# Editing an antibody Fv against an archaeal acylphosphatase

The target is an acylphosphatase from the DPANN group of archaea, and the sequence used here may be one domain of the protein.

Target sequence: MAIKRVCMVLKGKVQGVFFRDFAKQNANKLGIVGYAKNLRNGDLEIVAQGEGGKVEEFMRLCKRGPIFAKVETVEANDEDIESEDEYEFFDIRYS

The binder is an antibody Fv, made of a VH and a VL chain.

Starting design: VH: EVQLQESGPGLVKPSQSLSLTCTVTGYSITIDYSWNWLRQLPGNKLEWMGYINYDVIIIYNPSLKRRISITRDTSKNQFFLQLNSVTTEDTATYYCARGKTRGKSYIDYWGQGTSVTVSS VL: DIQMTQTTSSLSASLGDRVTISCRASQDIKKYLNWYQQKPDGTVKLLIYYASNLYSGVPSRFSGSGSGTDYSLTISNLDQDDIATYFCQQMTPFSSTFGGGTKLEIK

A model of the two together, with the target as the first chain:
């Protein structure tokens, strides 16, 4: 399977519910690199890069979310990868 | 049987938003499948625009990502396309369609298509 | 971004003929290739998915083949109802691109 990078924006009750930690834990299990970042408008941004099937599985896990989250929508698109080395691990970003 | 029908204005002025409705009968859009928008530009150019999945995962064509929005109303079994800031290059026949994205992906039921002209 | 090329834009044939329509991908698409029929009135139907699987209700005189970057659709025993434009499509859960189409006419 080819390496994919997907940018996701999660809408709903997605901040203040340990979502970025949830995302990091599942990303590590699936070999996903990238980041999770709270947006100022209340949404959660996740960039996920990995094997295409694992990225798809990761997206489904994020749609479910951690126990206190309520994910109403996930909007996503492919991104071009200029360098596979851009992400070395899955990071929690605060800015 | 599963049927999809597009509706909306056939003429839109440049810089405005294009809004289309797909009405689905014979199958609930919440059960399974992806619910797609496509268009055919001049010269037989078919372009996949994006979909809303049964579980509200929404995937957009990157070329349209800044202008496109796909939403749904499950009480009416409808899903919607909004394309912002249109130009004459958005003149096309627009289709809604049911697809499958798990396993062997395809698009099996297409609407009849609706012509949209972007012109002053 | 995967480009799909149908180099033959138009094809003329006689009733009863066997015709083959070609489609080439810019990279290996691992048989994730579908074929569609668009009638002159704009109606679109799925014919073939995953390179060679016949969709339910499609006559068996339609067949698909290929792998890697090269794919083809074969229509045997050409019928008046087969006058249409035929499109190939690569499709994944994240993206889809279509070929430019091949218009089939009866001479």
């Amino acid at each position: 399977m080819a390496i994919k990078r997907v940018c996701m924006v999660l809408k709903g009750k997605v901040q203040g519910v340990f979502f970025r930690d949830f995302a990091k834990q599942n990303a590590n299990k699936l070999g996903i690199v990238g980041y999770a970042k709270n947006l100022r408008n209340g949404d959660l941004e996740i960039v996920a890069q990995g094997e295409g099937g694992k990225v798809e599985e990761f997206m489904r896990l994020c749609k479910r979310g951690p126990i206190f989250a309520k994910v109403e929508t996930v909007e996503a698109n492919d991104e071009d990868i200029e360098s596979e080395d851009e992400y070395e691990f899955f990071d929690i970003r605060y800015s | 049987e599963v049927q999809l029908q597009e509706s909306g204005p056939g003429l839109v002025k440049p810089s405005q938003s294009l809004s289309l409705t797909c009405t689905v009968t014979g199958y609930s859009i919440t059960i399974d499948y992806s619910w797609n928008w496509l268009r055919q530009l001049p010269g037989n150019k078919l372009e996949w625009m994006g979909y809303i999945n049964y579980d509200v995962i929404i995937i957009y064509n990157p070329s349209l990502k800044r202008r496109i929005s796909i939403t749904r109303d499950t009480s009416k079994n409808q899903f919607f396309l909004q394309l912002n800031s249109v130009t004459t290059e958005d003149t096309a026949t627009y289709y809604c369609a049911r697809g499958k994205t798990r396993g062997k992906s395809y698009i099996d039921y297409w609407g009849q298509g609706t012509s949209v002209t972007v012109s002053s | 971004d995967i480009q799909m090329t149908q180099t033959t834009s138009s094809l003329s044939a006689s009733l009863g003929d066997r015709v083959t329509i070609s489609c080439r991908a810019s990279q290996d698409i691992k048989k994730y290739l579908n074929w569609y029929q668009q009638k002159p009135d704009g109606t679109v139907k799925l014919l073939i998915y995953y390179a060679s699987n016949l969709y339910s209700g499609v006559p068996s005189r339609f067949s698909g083949s290929g792998s890697g970057t090269d794919y083809s659709l074969t229509i045997s025993n050409l019928d008046q109802d087969d006058i249409a434009t035929y499109f190939c499509q690569q499709m994944t859960p994240f993206s889809s691109t279509f070929g430019g189409g091949t218009k089939l006419e009866i001479k």

The site combines a target helix, carrying Glu56, Met59 and Lys63, with neighboring strands that include Val6 and the stretch from Glu72 to Asp78. At the start, CDR-H2 of VH lies along that stretch, backbone to backbone, while CDR-L3 of VL sits between helix and strands.

Binder residues are always marked VH or VL, and all others belong to the target. Numbering is sequential along each chain and follows no antibody scheme. Every structure and binding effect described here is computed, not measured.

1. What does VL p.Phe94Asn do? The original phenylalanine, in CDR-L3, rests against target Val6, Val55, Glu56, Met59 and Asp78.

Prediction: The variant ranks far lower than the starting design. No reliable binding pose emerges, probably because a small, polar amide cannot replace a ring on this partly hydrophobic patch.

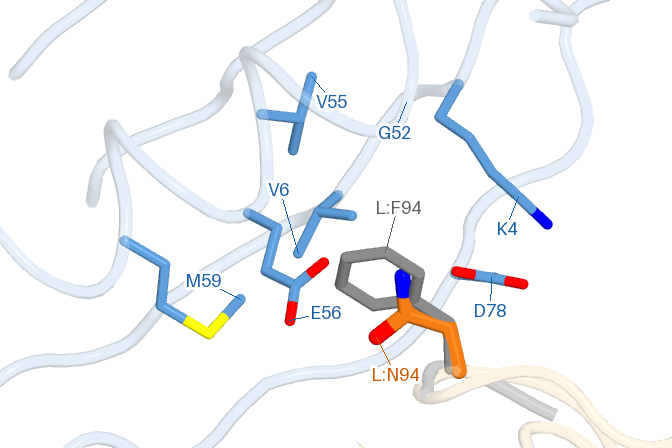
VL p.Phe94Asn laid onto the earlier pose near Val6, Val55 and Met59, with the old side chain gray, the new one orange and target residues blue. Throughout, dashed lines are the polar contacts of just the one model drawn; the text follows the consensus of the predictions, so the two can differ.

2. How does VH p.Ile59Asn fare? This CDR-H2 isoleucine touches target Met59 and Ala76, spanning helix and strand.

Prediction: The edit is predicted to impair binding severely, and the Fv cannot be placed with confidence. Both target side chains are nonpolar, so asparagine would likely shed water without finding a good hydrogen-bond partner.

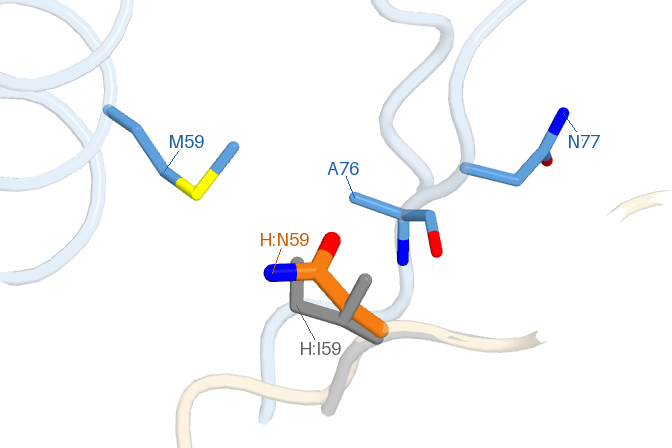
VH p.Ile59Asn laid onto the earlier pose, with target Met59, Ala76 and Asn77.

3. What about VH p.Ile58Leu? The isoleucine leans on target Glu75, and its backbone hydrogen-bonds to the backbones of Val74 and Ala76.

Prediction: Leucine ranks lower and leaves the pose uncertain. Isoleucine branches at its beta carbon, which favors an extended backbone, so its isomer may support the strand pairing less well.

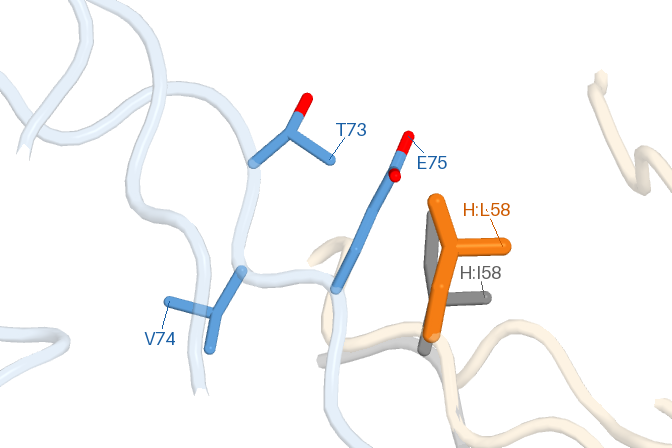
VH p.Ile58Leu beside target Thr73, Val74 and Glu75.

4. What happens with VH p.Ile57Arg? Here the isoleucine lies against Met59 and Lys63 on the target helix.

Prediction: Modelled binding falls sharply, with no dependable pose. A plausible cause is that arginine disrupts nonpolar packing while bringing positive charge close to Lys63 and Arg60.

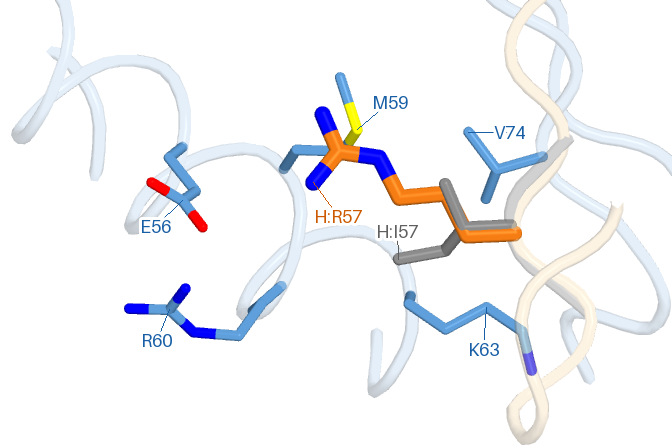
VH p.Ile57Arg laid onto the earlier pose, with target Met59, Arg60 and Lys63.

5. How does VH p.Val56Ser compare? The valine contacts target Thr73 and shares a backbone hydrogen bond with Val74.

Prediction: The ranking is about the same, and valine stays. Serine only grazes Lys63, Glu72, Thr73 and Val74, which suggests that the valine's packing contributes little.

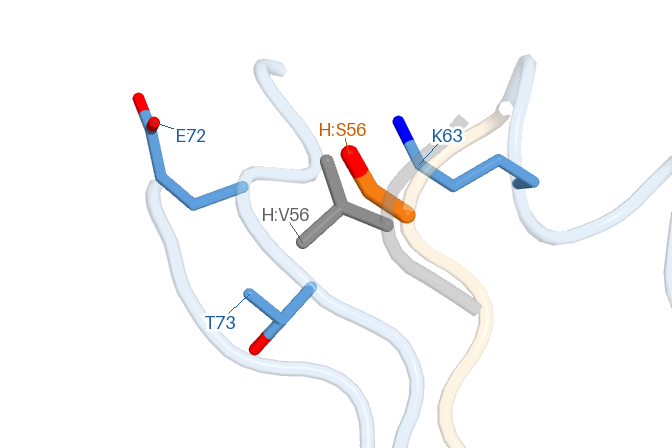
VH p.Val56Ser near target Lys63, Glu72 and Thr73.

6. What does VH p.Ile57Met do? It replaces the isoleucine on target Met59 and Lys63 with another nonpolar side chain.

Prediction: This variant ranks far lower and has no convincing pose. Hydrophobicity alone seems insufficient here. Methionine and arginine are both long and flexible, so isoleucine's compact, branched shape may be what counts.

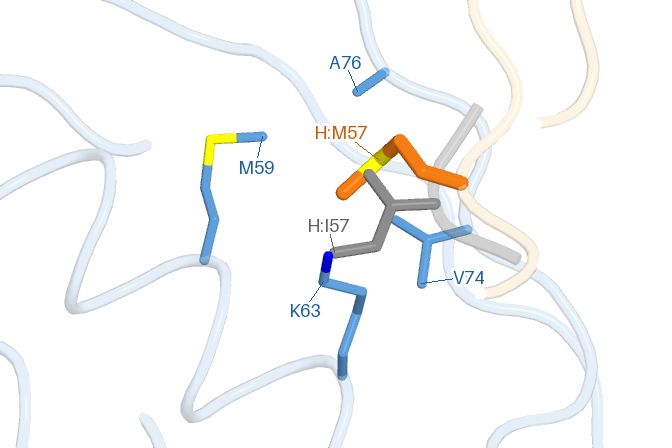
VH p.Ile57Met among target Met59, Lys63, Val74 and Ala76.

7. What comes of pairing VH p.Val56Ile with VL p.Ser95Gly? The valine sits on target Thr73 and bonds to the Val74 backbone, while the serine just brushes Asp78.

Prediction: Together the edits are predicted to impair binding, and the pose becomes unreliable. Glycine may loosen CDR-L3, or isoleucine may crowd the strand, but the effects cannot be separated.

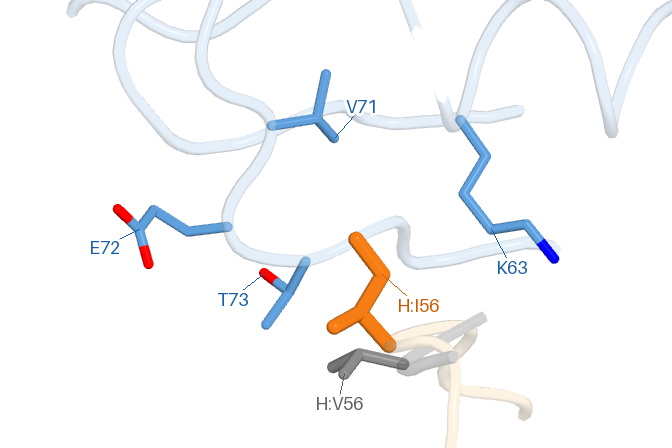
VH p.Val56Ile near target Lys63, Val71, Glu72 and Thr73.

8. How does VL p.Pro93Phe fare? The CDR-L3 proline rests on target Glu56.

Prediction: The variant ranks higher and becomes the best design so far. The new ring reaches Met59 as well as Glu56, and its broader cover of the helix probably explains the gain. Nearby, VL Phe94 trades Met59 for Gly52, and VH Ile59 loses contact with Ala76.

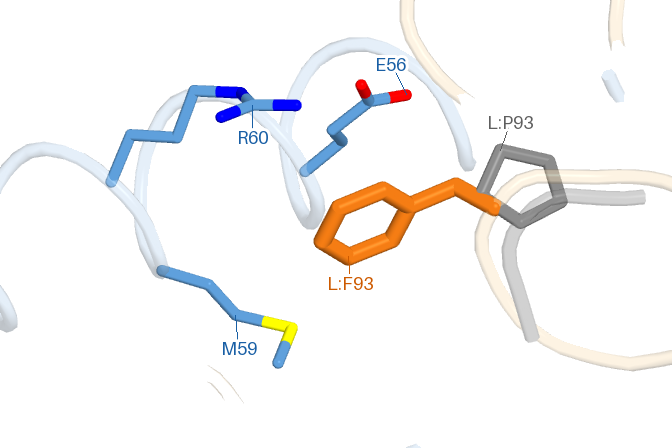
VL p.Pro93Phe with target Glu56, Met59 and Arg60.

9. With VL Phe93 carried forward, what does VL p.Phe94Gly do? The ring being replaced now touches target Met1, Lys4, Val6, Gly52, Val55 and Glu56.

Prediction: A large loss of binding is predicted. Glycine makes only glancing contact with Asp78. Elsewhere, VH Asp55 switches its salt bridge from Arg60 to Lys63, and VH Ile58 picks up Thr73. As with asparagine, the likely problem is the missing ring.

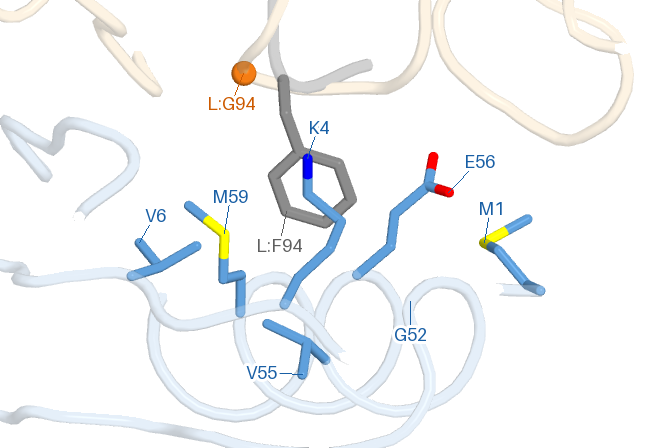
VL p.Phe94Gly with target residues including Lys4, Val6, Val55 and Glu56.

10. What about VL p.Ser95Arg? In the best design so far, this serine has no lasting contact with the target.

Prediction: The edit is predicted to improve binding and is kept. Arginine forms a salt bridge with target Asp78, although the one between VH Asp55 and Arg60 disappears. A long, positive side chain plausibly suits this acidic end of the strand.

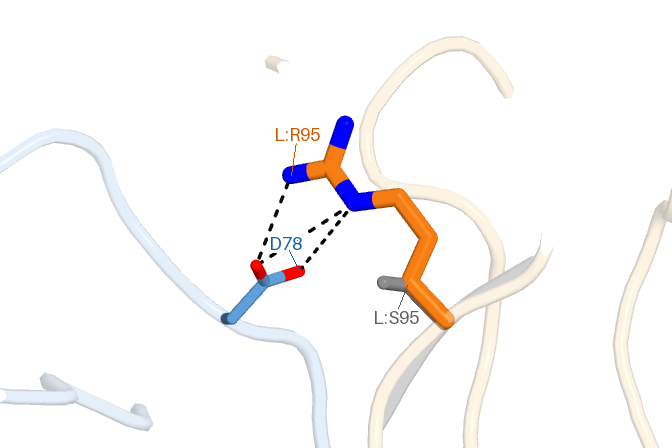
VL p.Ser95Arg beside target Asp78.

11. What happens when VH p.Ser105Arg comes with VL p.Phe94Tyr? The CDR-H3 serine makes no consistent contact, while the phenylalanine lies against target Lys4, Val6, Gly52, Val55 and Glu56.

Prediction: The pair ranks higher, and both edits join the best design so far. VH Arg105 forms a salt bridge with Glu56, and VL Tyr94 covers Val6, Glu56 and Met59. VL Phe93 leaves Met59 and gains Lys4 and Val6, while VH Ile57 gains Val74. The benefit could come from the charge pair, the rearranged rings or both.

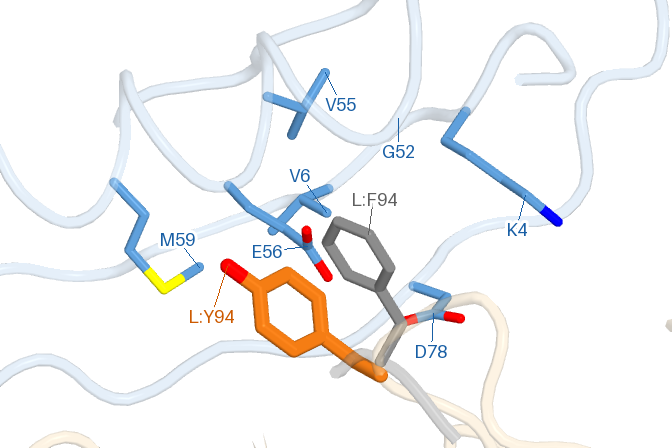
VL p.Phe94Tyr with target residues including Val6, Glu56 and Met59.

12. How do VH p.Tyr60Leu and VL p.Tyr94Val fare together? The VH tyrosine pairs its backbone with target Ala76, and the VL tyrosine contacts Val6, Glu56 and Met59.

Prediction: They are predicted to impair binding, so both tyrosines stay. VH Leu60 keeps the backbone bond and touches Glu75, but VL Val94 rests only on Asp78, and VH Ile59 loses target Met59. Losing the VL ring is a likely cause, given earlier variants there, though this one does not isolate it.

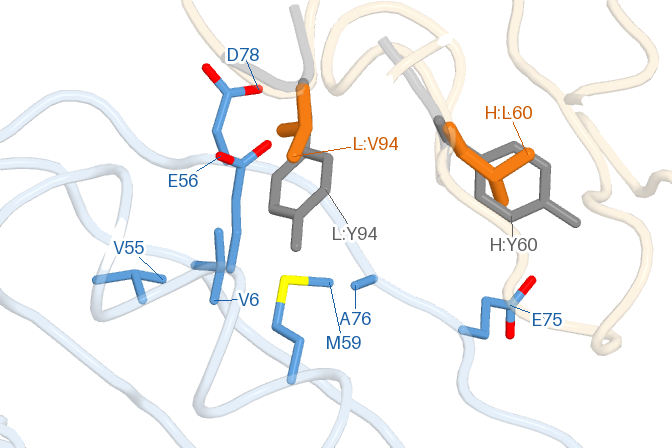
VL p.Tyr94Val and VH p.Tyr60Leu with target Val6, Met59, Glu75, Ala76 and Asp78.

13. What do VH p.Ser34His and VH p.Ile59Met do? The CDR-H1 serine has no stable target contact, and the isoleucine touches target Met59.

Prediction: Modelled binding is essentially unchanged, and neither edit is kept. The histidine also finds no steady partner, while the new methionine reaches target Met59, Ala76 and Asn77. This position appears to tolerate another nonpolar side chain.

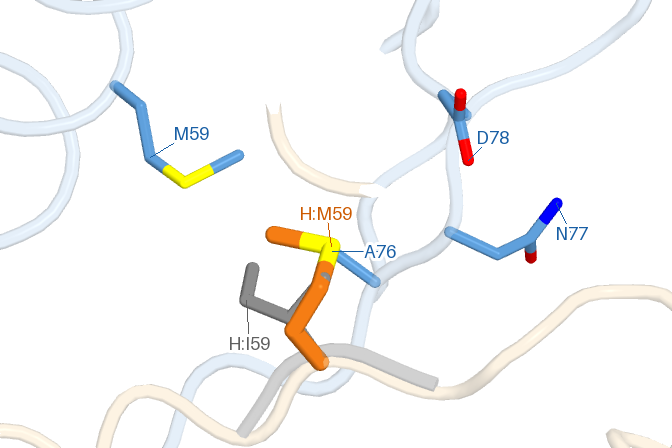
VH p.Ile59Met near target Met59, Ala76, Asn77 and Asp78.

14. What about VL p.Met91His? This CDR-L3 methionine makes no regular contact with the target.

Prediction: The variant ranks about level with the best design so far, and methionine stays. Histidine does not engage the target either, which is probably why little changes.

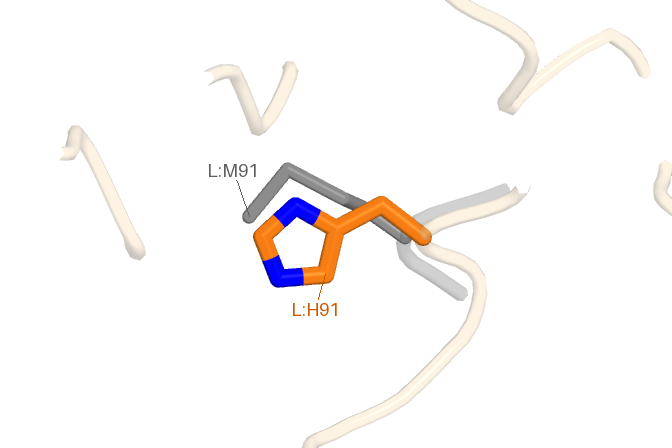
VL p.Met91His, with no target residue close enough to draw.

15. What comes of combining VH p.Asp55Thr and VL p.Arg95Ser? The aspartate meets target Lys63 through packing, a salt bridge and a backbone hydrogen bond. The arginine meets Asp78 in the same ways and now also forms a salt bridge with Asp80.

Prediction: The ranking hardly moves, and the edits are not carried forward. The salt bridges go, but the backbone bonds survive, serine adds a hydrogen bond to Asp78, and VH Ile57 shifts from Val74 to Met59. Given arginine's earlier benefit, something may be compensating, but the contacts do not settle what.

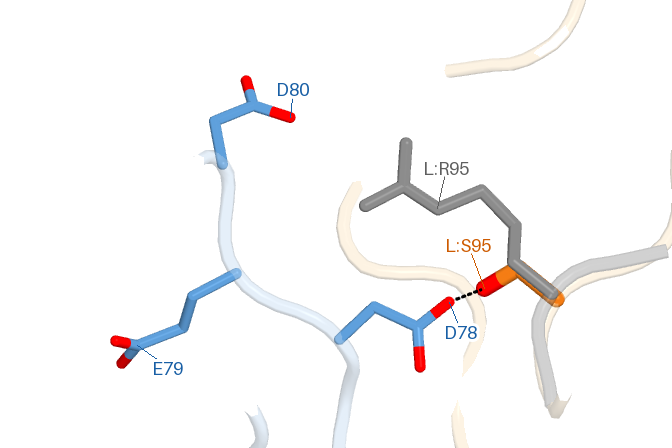
VL p.Arg95Ser beside target Asp78, Glu79 and Asp80.

16. How do VL p.Phe93Asp and VL p.Arg95Thr fare? The phenylalanine touches target Lys4, Val6, Gly52, Val55, Glu56 and Asp78, and the arginine pairs with Asp78 and Asp80.

Prediction: The variant ranks far lower, with no trustworthy pose. Together the edits remove a ring and make the loop more negative beside acidic target residues, so lost packing and repulsion may both contribute.

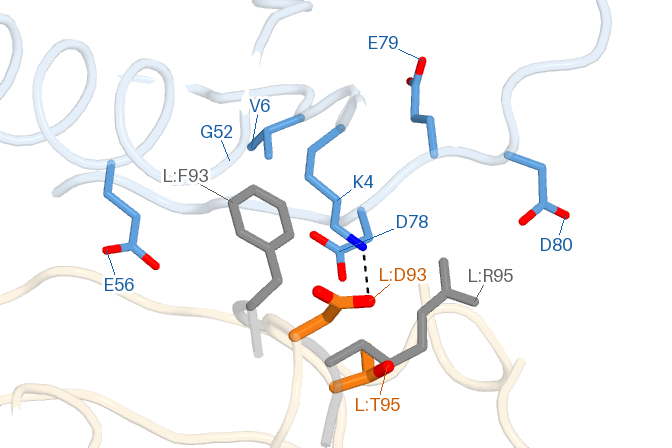
VL p.Phe93Asp and VL p.Arg95Thr with target Val6, Glu56, Asp78 and Asp80.

17. What does VH p.Ile59Asn do in the best design so far? The isoleucine now rests on target Met59 alone.

Prediction: Once again it is predicted to impair binding greatly. Asparagine only skims target Met59, Ala76 and Asn77. Since methionine is tolerated, the position seems to need nonpolar packing even with the edits accumulated elsewhere.

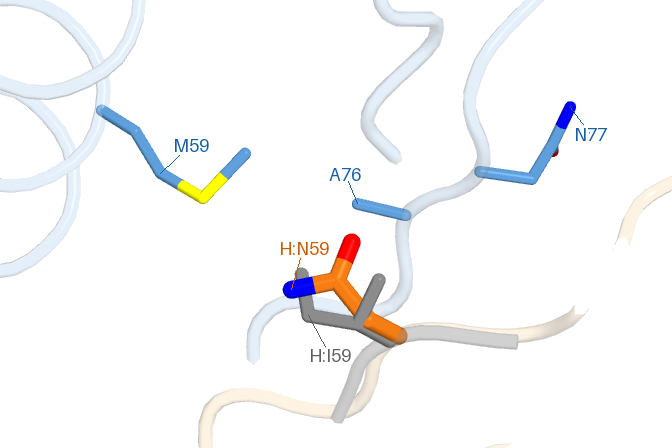
VH p.Ile59Asn near target Met59, Ala76 and Asn77.

18. What happens with VL p.Thr92Asp? This CDR-L3 threonine lightly brushes target Met1 and Glu56.

Prediction: The variant ranks far lower. Aspartate makes no steady contact itself, but the salt bridge from VH Arg105 to Glu56 is lost, VH Ile57 leaves Val74, and VH Ile59 leaves target Met59. New contacts from VL Phe93 to Met59, and from VL Tyr94 to Lys4 and the Gly52 backbone, do not make up for this. The added negative charge may repel Glu56 or divert VH Arg105, shifting the interface.

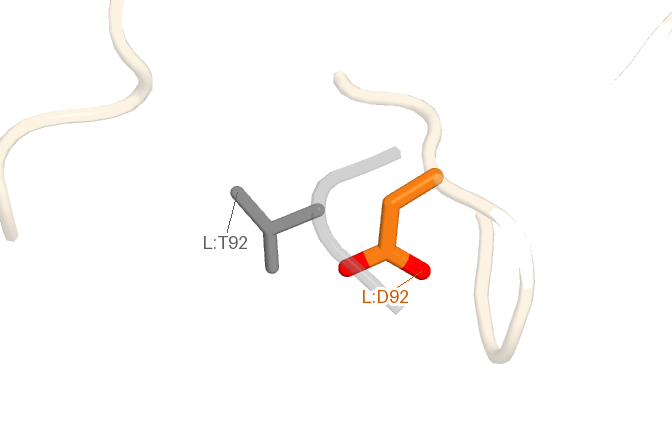
VL p.Thr92Asp, with no target residue near enough to show.

The best design overall is variant 11, which carries VL p.Pro93Phe, VL p.Phe94Tyr, VL p.Ser95Arg and VH p.Ser105Arg. It ranks far higher than the starting design, and its interface is predicted with confidence.

Final design: VH: EVQLQESGPGLVKPSQSLSLTCTVTGYSITIDYSWNWLRQLPGNKLEWMGYINYDVIIIYNPSLKRRISITRDTSKNQFFLQLNSVTTEDTATYYCARGKTRGKRYIDYWGQGTSVTVSS VL: DIQMTQTTSSLSASLGDRVTISCRASQDIKKYLNWYQQKPDGTVKLLIYYASNLYSGVPSRFSGSGSGTDYSLTISNLDQDDIATYFCQQMTFYRSTFGGGTKLEIK

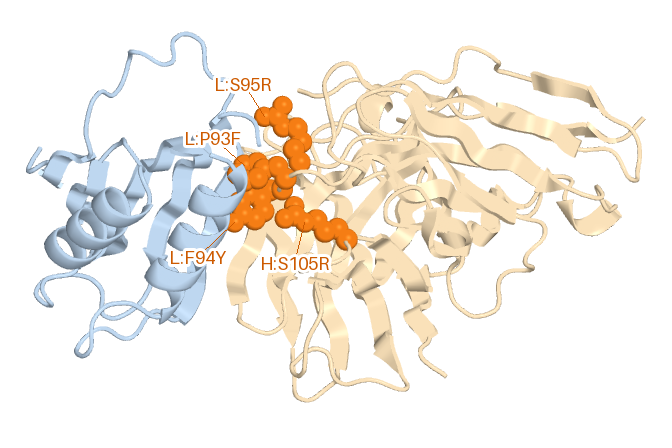
The final complex, with the target pale blue, the binder pale orange and side chains that differ from the start as orange spheres.

Along the target strand, the predictions favor an extended CDR-H2 in which VH Val56, VH Ile58 and VH Tyr60 pair their backbones with Val74 and Ala76. Isoleucine is preferred to arginine or methionine at VH 57, and to leucine at VH 58. VH 59 calls for a nonpolar side chain against target Met59, whereas VH 56 accepts serine.

Between helix and strands, they favor aromatic rings at VL 93 and VL 94, covering the surface around Val6, Val55, Glu56 and Met59. Positive charge seems to suit the acidic residues there, with VL Arg95 facing Asp78 and Asp80 and VH Arg105 facing Glu56. That case is less firm, since VL Arg95 is dispensable in one paired variant and the VH Arg105 edit is never tested alone.

The changes to avoid, by these predictions, are a small side chain at VL 94, a long, flexible one at VH 57, asparagine at VH 59, and added negative charge in CDR-L3, even at a position that scarcely meets the target.